# Nanobody mutations against an AlpA family regulatory protein

The target was an AlpA family phage regulatory protein from an unclassified Brevundimonas, possibly just one domain of it.

Target sequence: MVRLPLNGSHTVTTHNNDDAALREFDTLPDAAFVRIGTVARLYSATPASVWRWVKRDGFPQPRKLGPQVTAWNVGEVRRHLTQLQAAG

Starting nanobody (VHH): QVQLQESGGGLVQAGGSLRLSCAASGSSERFFAMGWYRQAPGKQREFVAISLSTIIDYAGSVKGRFTISRDNAKNTVYLQMNSLEPEDTAVYYCNVRNLYSEYWGQGTQVTVSA

In silico complex, binder last:
């Protein structure tokens, strides 16, 4: 584990959120929902990339769950990730 | 145990081209995401390109000049870099992901001289 002395953070920021989001996602029921930050981490992508992909066929579509609340169904994301892993 | 081996970096004059490669070994599983990030001195690491199977995306600053491709049989991702500019100078990192784990390469230096 590499630590940086600045601001109490140990590494470049991308790695800290990665582990938590991934582990939490595996415990969620298919009926649950996750927001853009979690989705981006699951695909090792940026939020900007995810929003561009939403405009294409075949990428999981977000749902509007209320005013200013947009999220993805876990089951749909999980199925798509599994399909990507199996492709090839 | 997964190992990533990056190659293809070096010194090139502006306008030139380089092709980076990153081969993943030590796992029979395929990586659904393979991509490239870069970090210039004194700057934060930034996204360059990513491939999710056939779905591809680029940072705006490299679109049209860089092309990502992959060879799934060799577990290898490539970055063809054309029309290189001094601002492309950075350490380029390979990043790969499957359902369980994410891996980063050690980085390869690309230096573009004016």

The site included helical target residues such as Y43, R52, W53, L81, L84 and Q85, along with the loop at S44 to T46. Numbering runs sequentially along each chain, with no antibody scheme. All structures and mutation effects were computed, not measured. Each candidate was made from, and compared with, the working design, meaning the best binder up to that point.

## 1. Y58->V

It seemed from the prediction that the Y58->V variant bound more strongly than the starting design. In CDR2, the tyrosine had only grazed target R52, and valine made no lasting contact. Nearby binder I56 gained a backbone hydrogen bond to target W53, so the smaller side chain may have let the loop settle. V58 was carried forward.

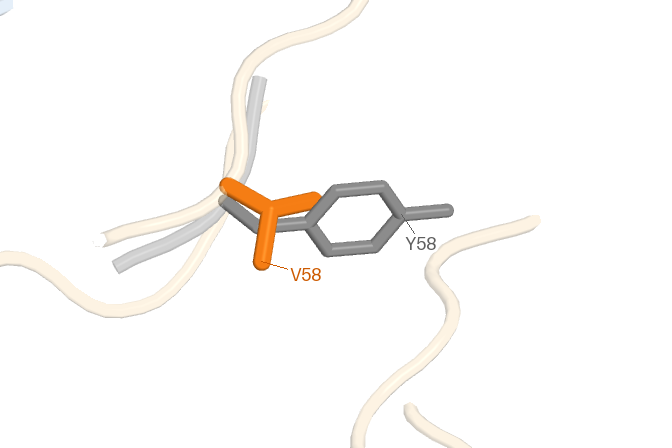
Y58->V, with the old side chain gray and the new one orange; target residues are blue in close-ups, but none is near enough to appear here. Only one of the repeated predictions is pictured each time, with dashes for its possible hydrogen bonds; the description keeps to bonds found in a majority of the models.

## 2. A33->Y

With the binder carrying A33->Y, the complex was predicted to be far less stable. This CDR1 alanine had lightly brushed target Y43 and S44, and the variant could not be placed reliably on the target. There was probably no room for a ring.

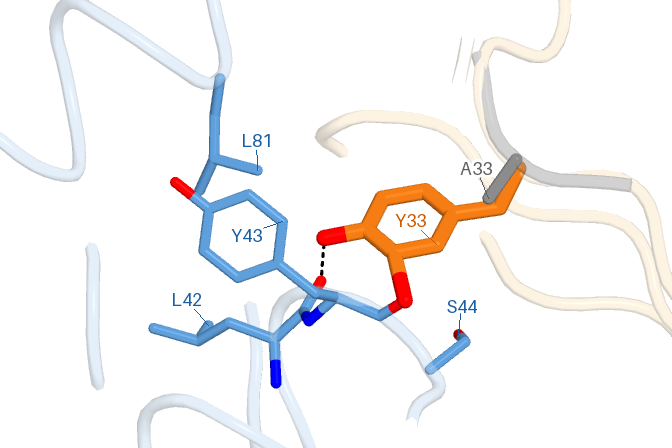
A33->Y beside target L42, Y43, S44 and L81.

## 3. L99->V

The L99->V variant was expected to bind less tightly than the working design. Like the CDR3 leucine, valine lay against target L81 and Q85 and kept a backbone hydrogen bond to Q85. However, binder F32 lost its contact with target Q85, and binder N72 its hydrogen bond to the target G88 backbone. The shorter side chain may have subtly changed how its neighbors sat.

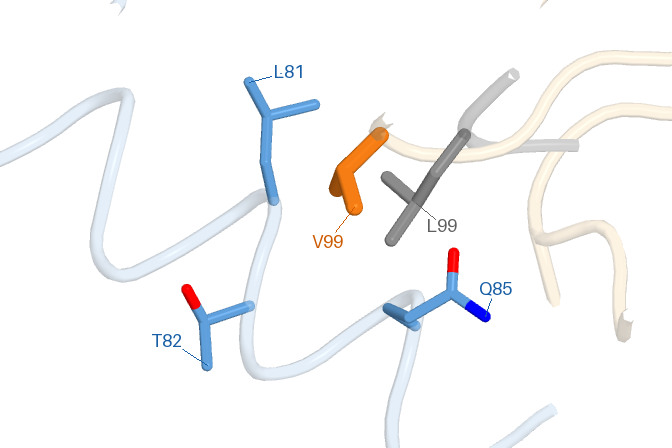
L99->V with target L81, T82 and Q85.

## 4. F32->L

With F32->L, the binder ranked far below the working design in predicted binding. The CDR1 phenylalanine had nestled among target Y43, L81, L84 and Q85, whereas leucine gave no dependable binding arrangement. Being hydrophobic was apparently not enough, and this patch may need a broad, flat ring.

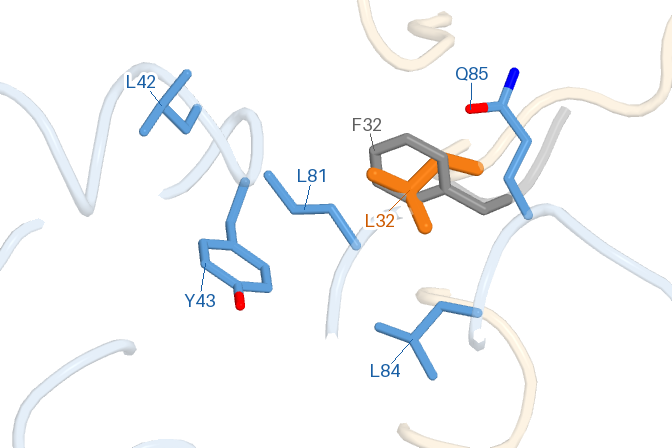
F32->L among target L42, Y43, L81, L84 and Q85.

## 5. L52->K and N98->S

Introducing L52->K and N98->S brought a steep decline in predicted binding, with no trustworthy model of the complex. CDR2 L52 had sat against target Y43, W53 and L84, while CDR3 N98 had only skimmed target Q85. Burying a lysine charge among nonpolar groups is costly, which makes it the likelier cause, but neither mutation was tested alone.

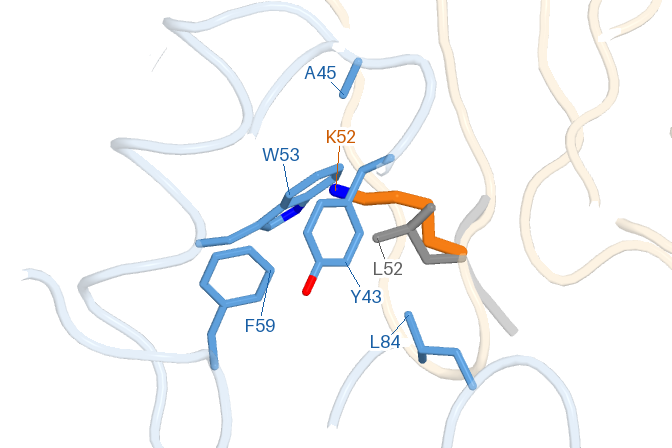
L52->K, laid onto the earlier design's pose, with target Y43, W53, F59 and L84.

## 6. L52->F

The L52->F variant appeared, in the prediction, to bind far less strongly. Phenylalanine preserved the hydrophobic character, yet the binder's placement again became uncertain. The space between target Y43, W53 and L84 probably selects for shape too, accepting leucine more readily than a rigid ring.

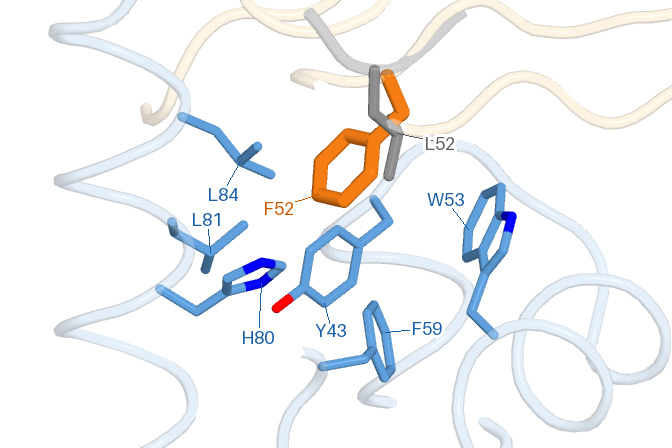
L52->F, overlaid on the earlier pose, with target Y43, W53, F59 and L84.

## 7. I55->L

Once the binder acquired I55->L, the complex was predicted to be more stable. The CDR2 isoleucine had touched target W53 and R56, and leucine contacted W53 and F59. Branching one carbon farther from the backbone may have helped it reach this aromatic pair.

Among other adjustments, binder Q106 picked up target H10 and binder R97 hydrogen-bonded to the target L42 backbone, while binder F32 and R97 lost contact with target Y43. L55 joined V58 in the working design.

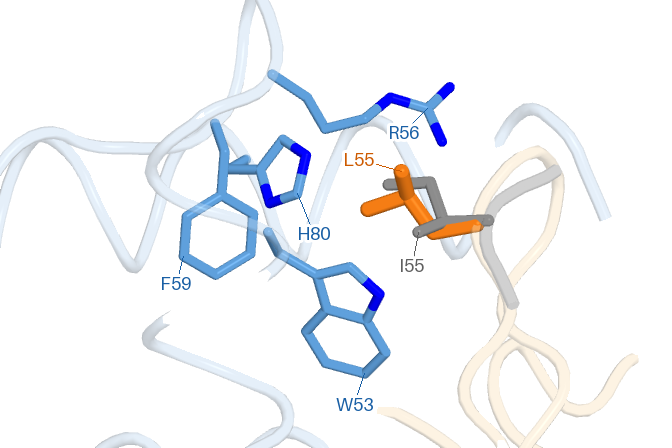
I55->L with target W53, R56, F59 and H80.

## 8. F32->Y and S101->G

The variant with F32->Y and S101->G was expected to bind more tightly. Tyrosine retained the ring's contacts with target L81, L84 and Q85 and added a hydrogen bond to the target L42 backbone. In CDR3, glycine came just within reach of target D19 and L22, where serine had made no consistent contact.

The binder also shifted. Its R97 gained a salt bridge to target D19 and its S53 a hydrogen bond to the target L84 backbone, although its R30 lost hydrogen bonds to target Q85 and A86. The added hydroxyl and glycine's flexibility could each have helped, and their effects could not be separated. Both were kept.

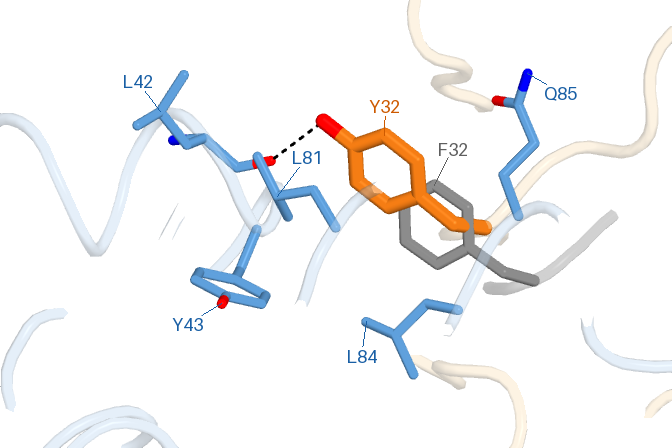
F32->Y with target L42, Y43, L81, L84 and Q85.

## 9. D57->A

With D57->A, the binder fell far below the working design in predicted binding. This CDR2 aspartate had formed a salt bridge with target R52, hydrogen-bonded to S49 and rested against W53. Alanine can supply neither polar interaction, which plausibly explains why no convincing complex emerged.

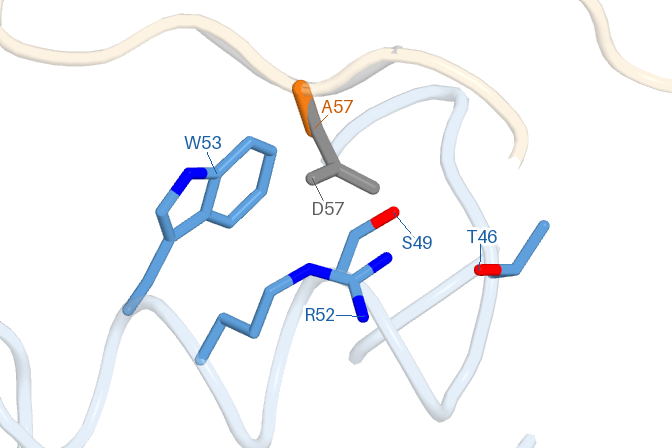
D57->A, laid onto the earlier pose, with target T46, S49, R52 and W53.

## 10. T54->I

Introducing T54->I lowered predicted binding. The CDR2 threonine had been at the fringe of target L84, and isoleucine found no stable partner. Binder R30 regained its backbone hydrogen bond to target Q85, but binder S53 lost its bond to L84 and binder Q106 its contact with T13. The extra hydrophobic bulk may simply have disturbed the loop.

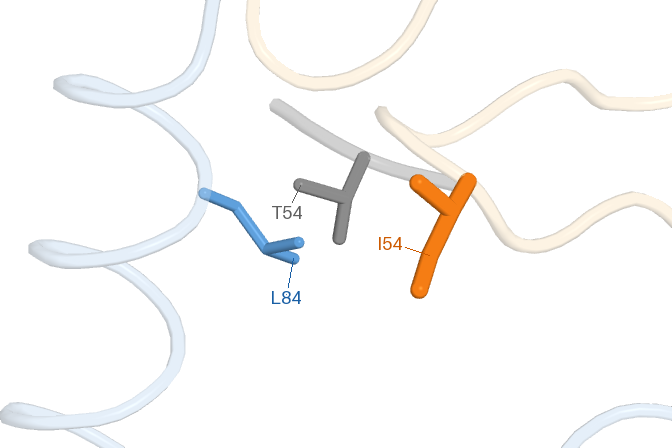
T54->I near target L84.

## 11. I50->T and S53->N

It seemed from the prediction that the variant with I50->T and S53->N, both in CDR2, bound far less strongly. Isoleucine had leaned on target S44 and W53, while threonine still touched W53 and hydrogen-bonded to the S44 backbone. Asparagine lost serine's hydrogen bond to the target L84 backbone and only grazed L84 and A87. Reduced nonpolar coverage, the missing bond or both could have been responsible.

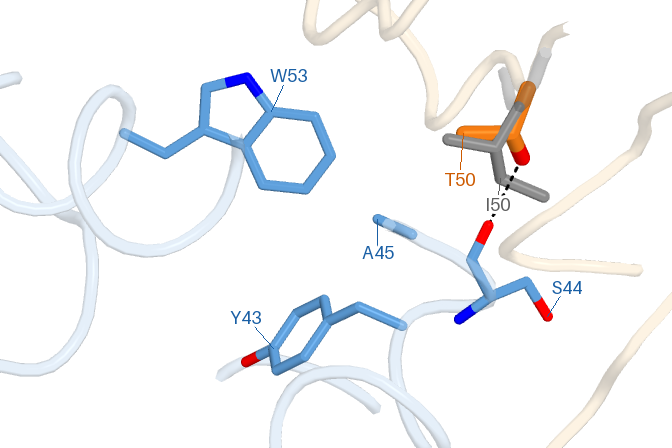
I50->T with target Y43, S44, A45 and W53.

## 12. L99->I

With the binder carrying L99->I, the modelled complex was less stable. Isoleucine kept its interactions with target Q85 but lost L81, and the binder moved. As with valine, branching next to the backbone may have suited this spot poorly.

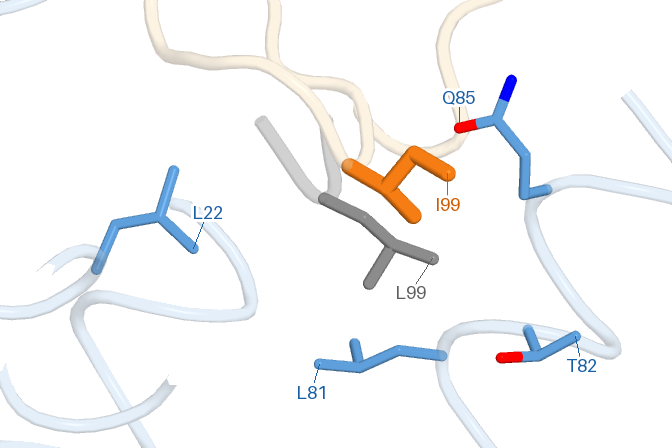
L99->I with target L22, L81, T82 and Q85.

## 13. D57->Q

The D57->Q variant was expected to bind far less tightly, and its position on the target was unresolved. Glutamine can hydrogen-bond, but it is longer and neutral. Taken with the alanine result, this suggested that target S49 and R52 favor a short, negatively charged partner.

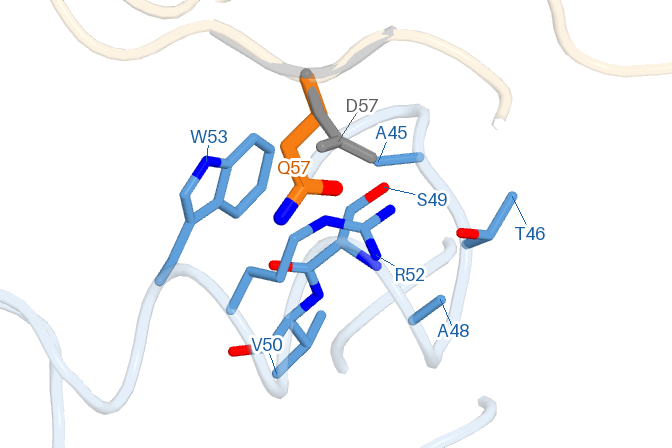
D57->Q, overlaid on the earlier pose, with target T46, S49, R52 and W53.

## 14. R97->N

With R97->N, the binder ranked far lower in predicted binding and had no reliable placement. The CDR3 arginine had formed a salt bridge with target D19, hydrogen-bonded to S44 and the R41 backbone, and lain against L42. Asparagine presumably lacked both the reach and the charge to tie these together.

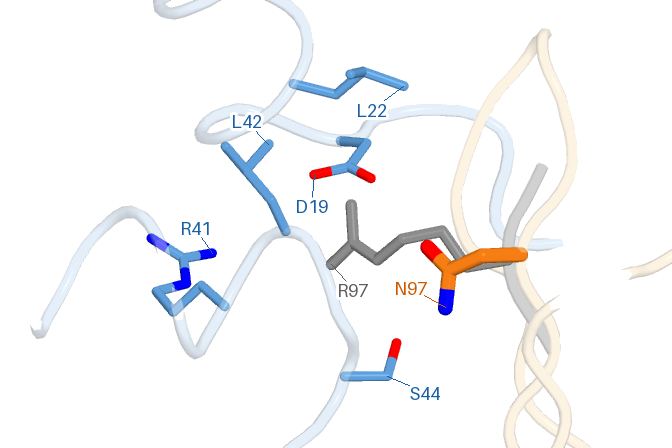
R97->N with target D19, L22, R41, L42 and S44.

## 15. L99->W

Introducing L99->W brought a decline in predicted binding. Tryptophan kept leucine's interactions with target L81 and Q85 and also reached R78, but the binder shifted and its E102 lost contact with target D19. The contacts alone did not explain the decline, though all three replacements were consistent with leucine's shape fitting best.

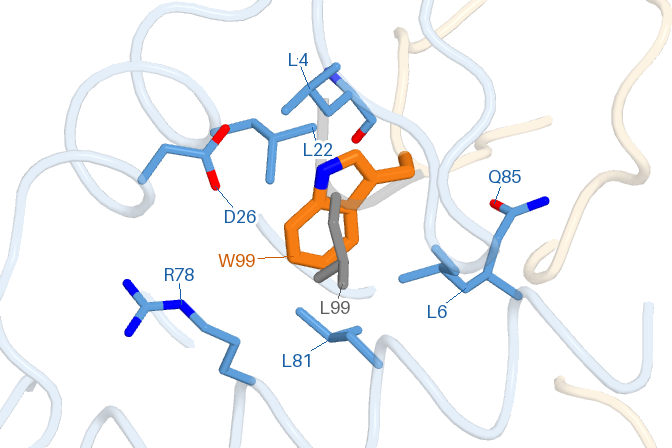
L99->W with target L22, D26, R78, L81 and Q85.

## 16. I50->G

The I50->G variant appeared, in the prediction, to bind far less strongly. Glycine lost target W53 and scarcely reached S44. The binder repositioned, its D57 gaining target A45 and T46, while hydrogen bonds from binder Y37 to target S44 and binder S53 to target L84 disappeared. So did the contact of binder L55 with target F59. Isoleucine probably supported the surrounding interface as well as filling space.

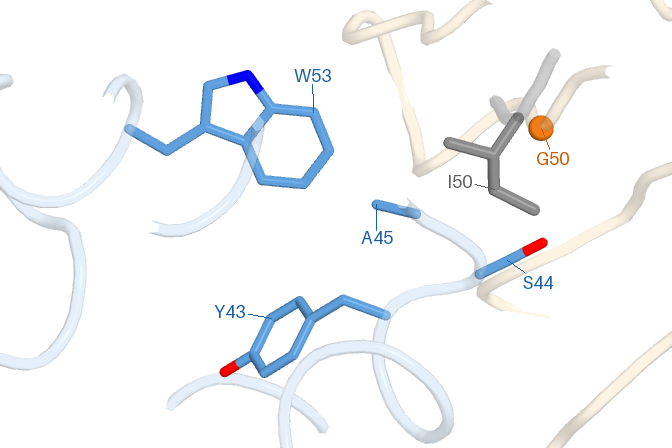
I50->G with target Y43, S44, A45 and W53.

## 17. I50->G and L52->V

Once the binder acquired I50->G and L52->V, the complex was predicted to be far less stable. Valine kept target Y43 and L84, but neither mutated position still contacted W53. The rearrangement resembled that of I50->G alone, which was already very damaging, so valine's own effect remained unclear.

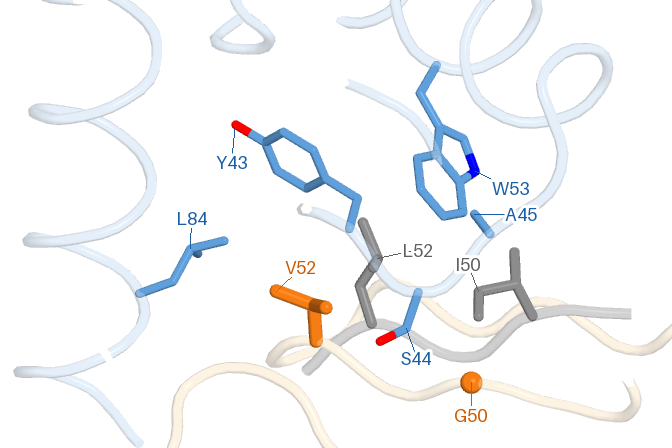
I50->G and L52->V with target Y43, S44, A45, W53 and L84.

## 18. L55->W and E102->R

The variant with L55->W and E102->R was expected to bind less tightly. Tryptophan added the target's D57 and G58 to leucine's contacts with W53, R56 and F59. In CDR3, arginine removed a like-charge pairing with target D19, but made only glancing contacts and no salt bridge. Binder S53 also lost its bond to target L84. Neither mutation could be blamed individually.

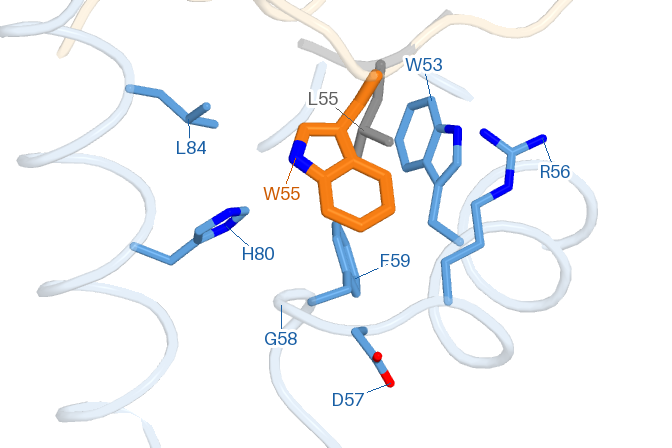
L55->W with target W53, R56, D57, G58 and F59.

## The final design and what the target wants

The best design was candidate 8, carrying Y58->V, I55->L, F32->Y and S101->G. Its predicted binding was far better than the start's, with a confidently modelled interface.

Final sequence: QVQLQESGGGLVQAGGSLRLSCAASGSSERFYAMGWYRQAPGKQREFVAISLSTLIDVAGSVKGRFTISRDNAKNTVYLQMNSLEPEDTAVYYCNVRNLYGEYWGQGTQVTVSA

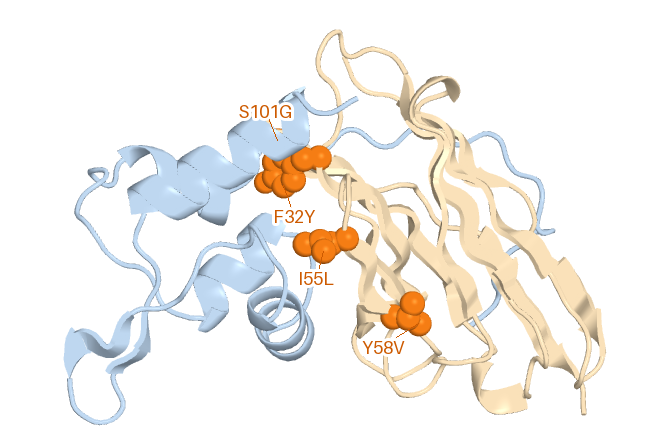
The final complex, target pale blue and binder pale orange, with side chains that differ from the start as orange spheres.

The predictions favored closely fitted hydrophobic side chains on the binder: I50, L52 and L55 around target W53, and L99 against target L81 and Q85. Beside that last pair, they favored an aromatic ring at binder position 32, with tyrosine also reaching the target L42 backbone. They also favored two charged anchors, binder D57 facing target R52 and S49, and binder R97 facing target D19. The hydrogen bond from binder S53 to the target L84 backbone looked worth preserving, since several weaker candidates lost it.

The changes to avoid, by these predictions, were neutralizing either anchor, hollowing out binder position 50, placing rings at 33 or 52, and adding hydrophobic bulk at 54. Larger side chains that touched more of the target did not necessarily improve predicted binding.